# Side-chain swaps in a minibinder against an Okeania DUF4101 protein

The starting design was a 68-residue minibinder with two helices, set against a DUF4101 domain-containing protein from Okeania, or possibly one domain of it. All structures and binding effects described here came from prediction, not measurement.

Target sequence: MVPVNDAPRLIGFSNADSSILTSESAVKVVRDWLEIKGEVLGSPPNRQLLSEYTVGAYYDKTWGTIDWLIKNRAYYTYDKPSVELVGNFQLSGKLATIDVQVYEFTTLHYIAGGTYPEPSSGIYRFTLEFSNGKWKIAKTTRLD

Starting binder sequence: QRRRRSLEGLSDEEREALMELFDEAFDRARAKVLRIFRRHGVSPEEQRRIMDPLNKFRAKFMMELEGI

The binder's second helix supplied most of the interface, lying across target strand residues Tyr76, Thr106, Leu108, Tyr116 and Glu118 and beside the helical Trp68. The first helix reached target Trp68 and Lys71. The binder's last residue, Ile68, sat among target Val102, Tyr124, Phe126 and Thr140. Each candidate added swaps to the current lead, the best design up to that point.

## 1. G9N, M19I and N55Y

The G9N, M19I and N55Y variant was predicted to bind more tightly than the starting design. On the second helix, binder Tyr55 gave up asparagine's hydrogen bond to target Tyr116 but lay against both Tyr110 and Tyr116, plausibly a better match for this aromatic surface. Binder loop residue Asn9 hydrogen-bonded to the backbone of target Arg142, where glycine had made no lasting contact. Binder Ile19 only grazed target Trp68, which methionine had rested against.

Binder Glu8 also gained a salt bridge to target Arg142, and binder Arg15 met target Lys61. No swap could be credited alone, and all three were carried forward.

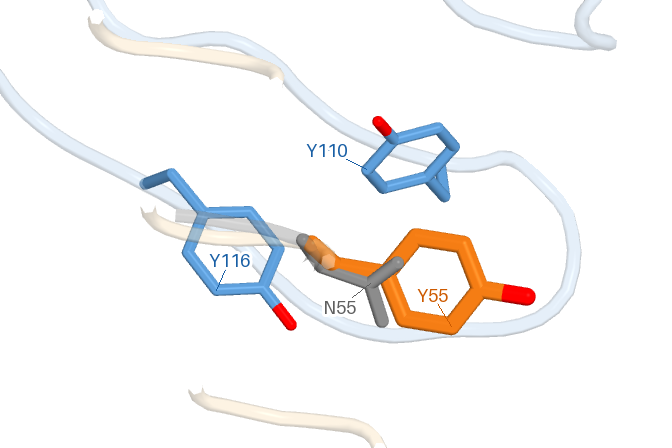
N55Y beside target Tyr110 and Tyr116, with the old side chain in gray, the new one in orange and target residues in blue. Only one of the repeated predictions is pictured each time, with dashes for its possible hydrogen bonds; the discussion ignores those that don't recur across predictions.

## 2. R15Y and R58N

Within the binding region, R15Y and R58N strongly disfavored predicted binding relative to the current lead. On the second helix, binder Arg58 had lain against target Trp68 and hydrogen-bonded to Asn72. The shorter asparagine did neither, bonding instead to target Tyr110, so lost reach may have contributed. On the first helix, binder Tyr15 still touched target Lys61, but the salt bridge from binder Glu8 disappeared. Neither swap was kept.

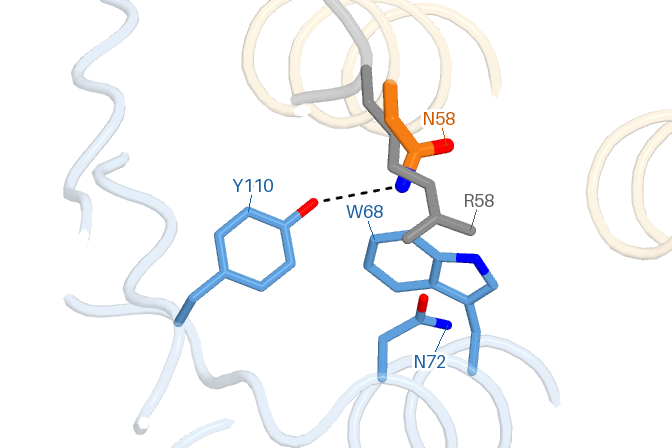
R58N with target Trp68, Asn72 and Tyr110.

## 3. Y55L, R58Q and E66Y

When introduced together, Y55L, R58Q and E66Y greatly impaired modelled binding. Binder Leu55 still met target Tyr110 and Tyr116. Binder Gln58 retained target Trp68 but bonded to Tyr110 in place of Asn72. Near the end of the second helix, binder Tyr66 lost glutamate's hydrogen bond to target Tyr76 and lay against Gly64, Thr65 and Trp68. Binder Ile68 also lost its hold on target Tyr58 and Val102, suggesting a disturbed terminus. The lead was unchanged.

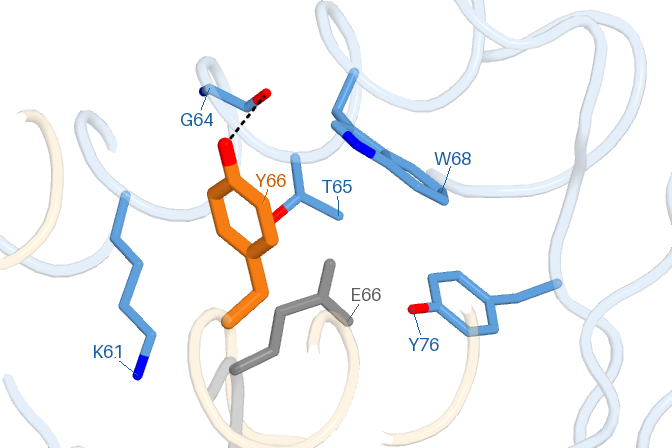
E66Y with target Lys61, Gly64, Thr65, Trp68 and Tyr76.

## 4. N9K, D52E and E66R

For N9K, D52E and E66R, the prediction was a large setback. Binder Lys9 lost asparagine's contacts with target Arg142, while binder Glu52, on the second helix, preserved aspartate's hydrogen bond to target Tyr116. Binder Arg66 bonded to target Thr65 but left Tyr76, and brought a positive charge near target Lys61, which may have been unfavorable. The swaps were discarded.

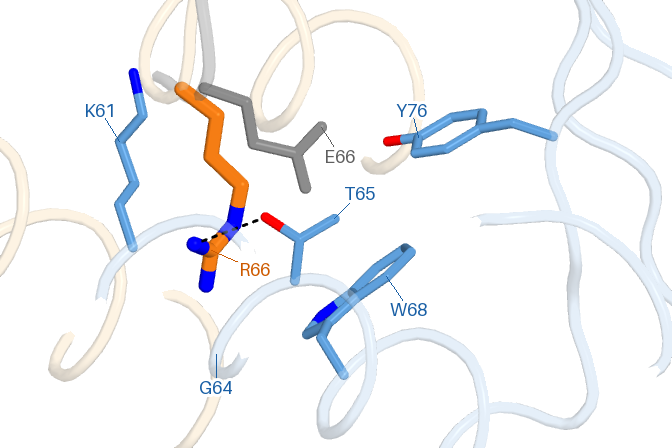
E66R with target Lys61, Gly64, Thr65, Trp68 and Tyr76.

## 5. R15Q and I68M

R15Q and I68M appeared to leave predicted affinity lower than the current lead's. Binder Gln15 no longer held against target Lys61. Binder Met68 kept its backbone hydrogen bonds to target Lys37 and Tyr58, but lost Phe126 and Thr140 while reaching Ser120. The flexible methionine may have fitted this largely hydrophobic site less well than isoleucine. Both swaps were dropped.

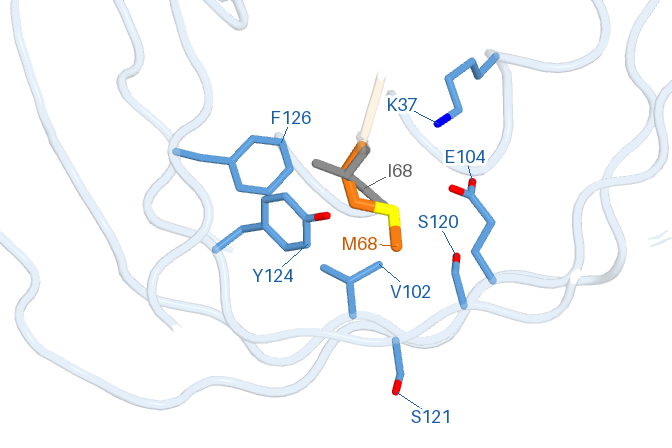
I68M with target Lys37, Val102, Glu104, Ser120, Ser121, Tyr124 and Phe126.

## 6. R15W, D52L and R58V

Evaluated together, R15W, D52L and R58V gave far weaker predicted binding than the current lead. The complex could not be modelled reliably, so the new contacts were unknown. The swaps removed binder side chains that had touched target Lys61 and hydrogen-bonded to Tyr116 and Asn72. Leucine and valine cannot supply such bonds, a possible cause of the decline. The lead stood.

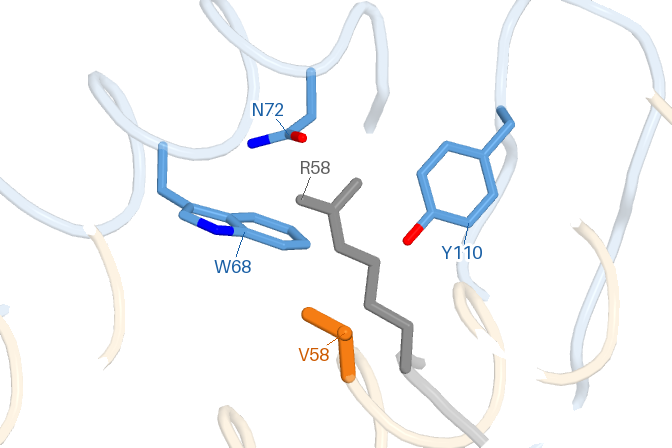
R58V with target Trp68, Asn72 and Tyr110.

## 7. R15H, Y55F and A59I

The R15H, Y55F and A59I variant was expected to bind much less tightly than the current lead. Binder His15 only brushed target Lys61, while binder Phe55 kept both neighboring target tyrosines. On the second helix, binder Ala59 had fitted against target Leu108 and Tyr116, but isoleucine touched only Leu108. Binder Met63 lost target Tyr76 and Leu108, as might happen if the bulkier residue pushed the helix away from the strands. Nothing was retained.

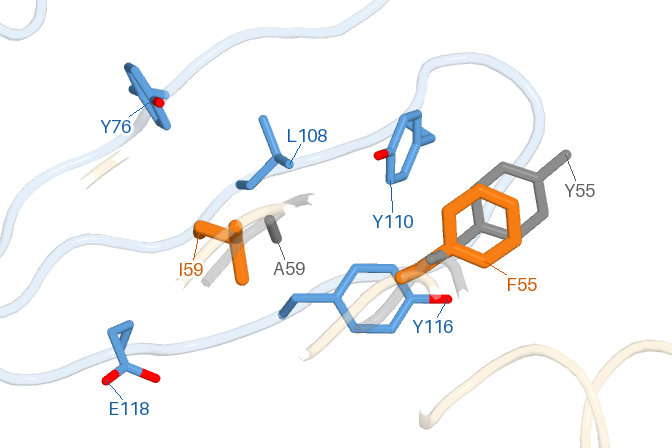
A59I and Y55F with target Tyr76, Leu108, Tyr110, Tyr116 and Glu118.

## 8. M63I and I68P

At the binder's C-terminal end, M63I and I68P favored binding in the prediction. Binder Ile63 kept methionine's contacts with target Tyr76, Thr106 and Glu118, though not Leu108. Binder Pro68 nestled against target Leu34, Tyr124 and Phe126, keeping the backbone bond to Tyr58 but giving up Lys37, Val102, Glu104 and Thr140. Its rigid ring may have steadied the terminus against the aromatic residues.

Binder Glu66 also traded its contacts with target Tyr76 for a salt bridge to Lys61. The pair, whose effects were not separated, entered the lead.

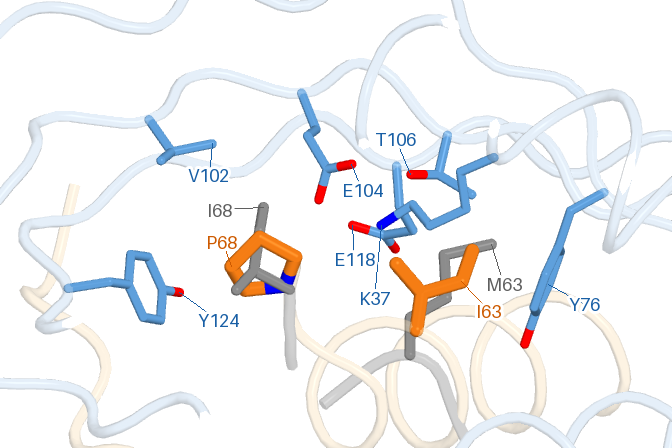
I68P and M63I with target Lys37, Tyr76, Val102, Glu104, Thr106, Glu118 and Tyr124.

## 9. R4K and Y55F

Introducing R4K and Y55F had essentially no effect on computed binding. In the binder's N-terminal loop, Lys4 touched target Asp144, where arginine had found no stable partner. Binder Phe55 lay against target Tyr110 and Tyr116 as tyrosine had. This suggested that the hydroxyl was dispensable and that Y55F was probably not the main problem in candidate 7. The lead kept Arg4 and Tyr55.

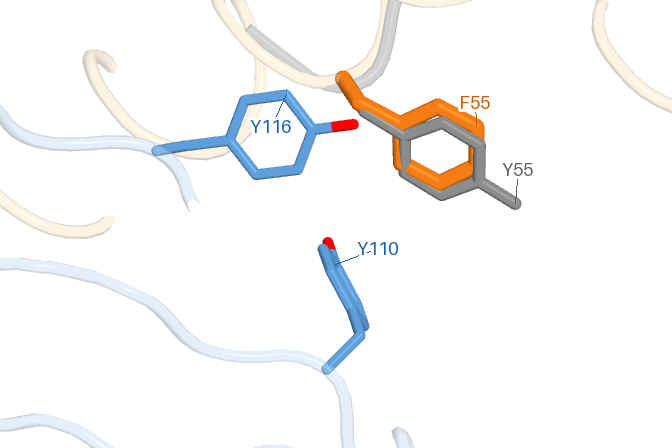
Y55F with target Tyr110 and Tyr116.

## 10. M62I, E66G and P68K

M62I, E66G and P68K amounted to a major predicted setback. Binder Ile62, on the second helix, still touched target Trp68. Binder Gly66 kept only the backbone bond to target Lys61, losing the salt bridge and the contacts with Thr65. Binder Lys68 hydrogen-bonded to target Ser120 and Tyr124 but abandoned Leu34 and Phe126. Those polar gains apparently did not offset the losses, and glycine may also have loosened the helix. The candidate was set aside.

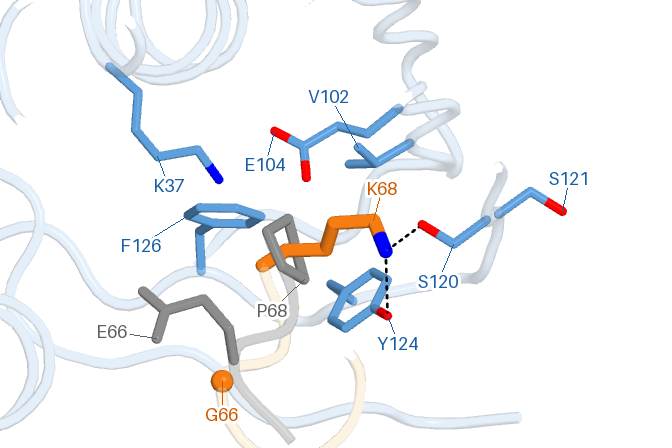
P68K and E66G with target Lys37, Val102, Glu104, Ser120, Ser121, Tyr124 and Phe126.

## 11. S6Y and R58W

S6Y and R58W seemed to lower modelled affinity. Binder loop residue Tyr6 kept serine's contact with target Arg142 and added a hydrogen bond to the Asp144 backbone. Binder Trp58 rested on target Trp68 but lacked the bonds that arginine made to Asn72 and Tyr110 in the current lead. Bulk alone therefore seemed a poor substitute for arginine's polar tip. Neither swap advanced.

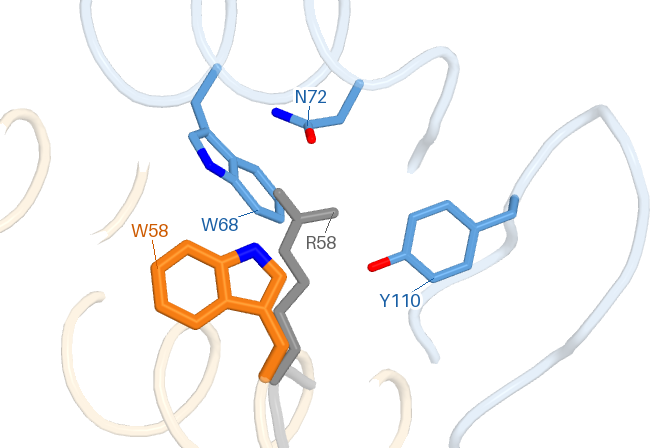
R58W with target Trp68, Asn72 and Tyr110.

## 12. R3K, R5D and R15W

With R3K, R5D and R15W, the binder was computed to bind more weakly than the current lead. Binder Lys3 lost arginine's contact with target Asp144, position 5 stayed unengaged, and Trp15 still met target Lys61. Binder Glu8 lost target Tyr124, and binder Asn9 lost its bond to the Arg142 backbone. A shifted N-terminal loop may have outweighed a new salt bridge from binder Glu64 to target Arg142. The lead remained as before.

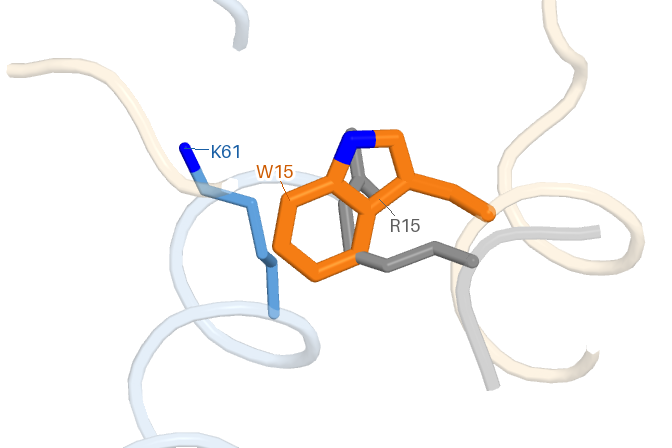
R15W with target Lys61.

## 13. R15K, D52L and P68L

The R15K, D52L and P68L variant was predicted to bind far less tightly than the current lead. Binder Lys15 fell away from target Lys61, and binder Leu52 touched target Tyr116 without aspartate's hydrogen bond. Binder Leu68 kept proline's partners and added target Val102, Glu104 and a backbone bond to Lys61. The lost interactions or greater terminal flexibility may have mattered, but the contacts did not explain so large a drop. The swaps were rejected.

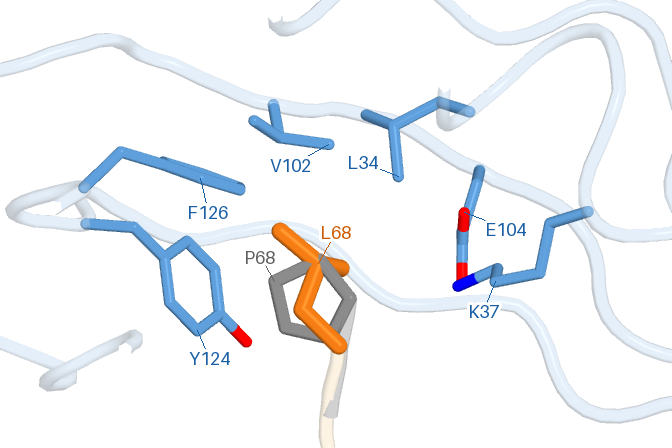
P68L with target Leu34, Lys37, Val102, Glu104, Tyr124 and Phe126.

## 14. K60N and E66Y

Within the second helix, K60N and E66Y sharply disfavored modelled binding. Binder Asn60 stayed against target Glu118 and hydrogen-bonded to it, but lacked lysine's complementary charge. Binder Tyr66 lost the salt bridge to target Lys61 and the hydrogen bond to Thr65, while binder Pro68 slipped from target Leu34. As in candidate 3, a bulky ring at position 66 may have unsettled the terminus. Neither swap was adopted.

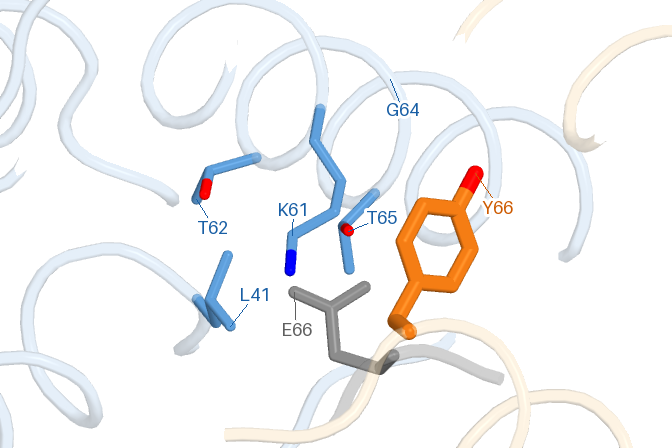
E66Y with target Leu41, Lys61, Thr62, Gly64 and Thr65.

## 15. R5E, D12T and I36T

Adding R5E, D12T and I36T improved predicted binding. Binder positions 5, in the loop, and 36, on the first helix, had no persistent target contact before or after. Also on the first helix, binder Thr12 lightly touched target Ala57, Asp60 and Lys61, whereas aspartate had grazed only Ala57. Binder Pro68 gained target Val102. Removing a negative charge near target Asp60 may have helped, although these modest changes did not clearly explain the gain. All three swaps joined the lead.

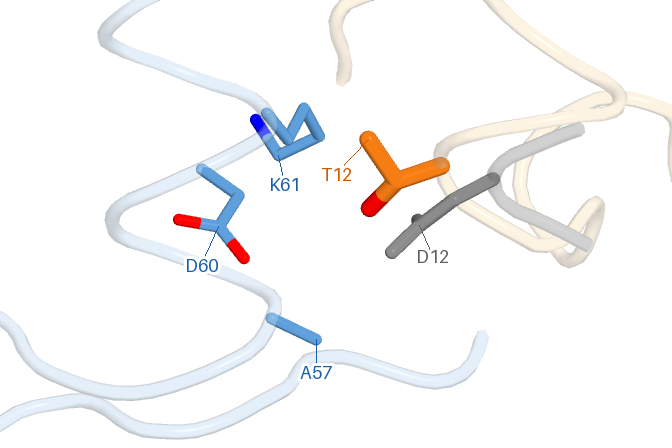
D12T with target Ala57, Asp60 and Lys61.

## 16. R15K, E46V and E66Q

R15K, E46V and E66Q produced a neutral change in the prediction. Binder Lys15 lost the hydrogen bond that arginine made to target Thr65 and placed its positive charge near target Lys61. Binder position 46, on the second helix, remained out of contact. Binder Gln66 lost the salt bridge but hydrogen-bonded to target Tyr58, Thr62 and Thr65, suggesting that a similarly sized polar residue could compensate for the missing charge. The lead was retained.

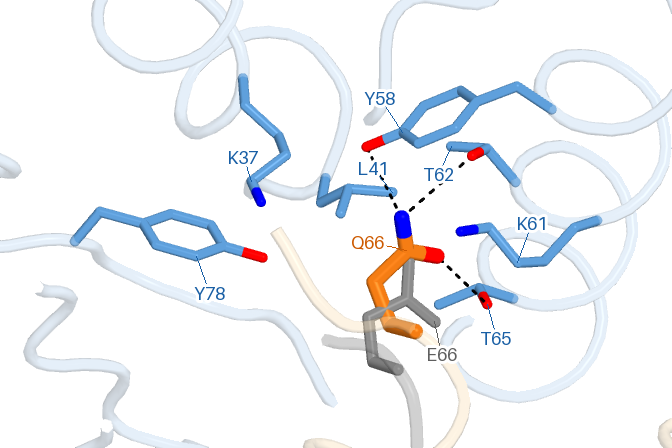
E66Q with target Lys37, Leu41, Tyr58, Lys61, Thr62, Thr65 and Tyr78.

## The final design and what the target favors

Candidate 15 was the best overall, carrying R5E, G9N, D12T, M19I, I36T, N55Y, M63I and I68P. It was predicted to bind far better than the starting design, with a confidently modelled interface.

Final binder sequence: QRRRESLENLSTEEREALIELFDEAFDRARAKVLRTFRRHGVSPEEQRRIMDPLYKFRAKFMIELEGP

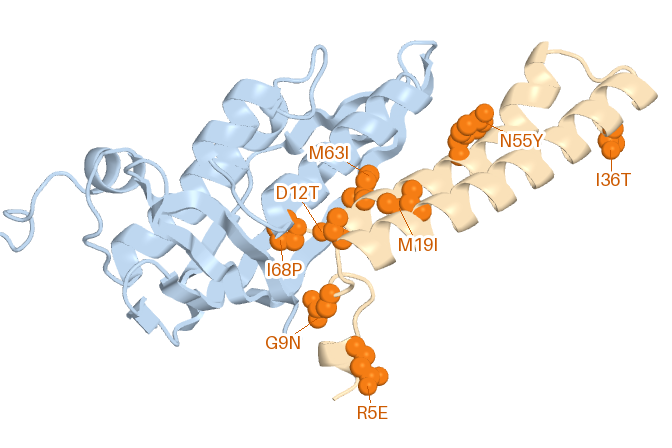
The whole final complex, with the target in pale blue, the binder in pale orange and side chains that differ from the start as orange spheres.

Because swaps were always combined, the preferences at individual positions remained inferences. Along the second helix, the predictions favored an aromatic residue at binder position 55 against target Tyr110 and Tyr116, a small alanine at 59, and hydrophobic residues at 62 and 63. They also favored binder Asp52 bonding to target Tyr116, Lys60 opposite target Glu118, and Arg58 spanning target Trp68 and Asn72. Every candidate that replaced Arg58 fared worse.

At the C-terminus, the predictions favored glutamate at binder position 66, with glutamine apparently tolerated, and a compact proline at 68 against target Leu34, Val102, Tyr124 and Phe126. Binder Glu8 and Asn9 held the other end to target Arg142, while Arg15 met target Lys61 and Thr65, and Asp23 bonded to target Trp68 and Lys71. The predictions argued against added bulk at binder position 59, tyrosine, arginine or glycine at 66, longer flexible side chains at 68, and swaps that cost the hydrogen bonds of Asp52 or Arg58.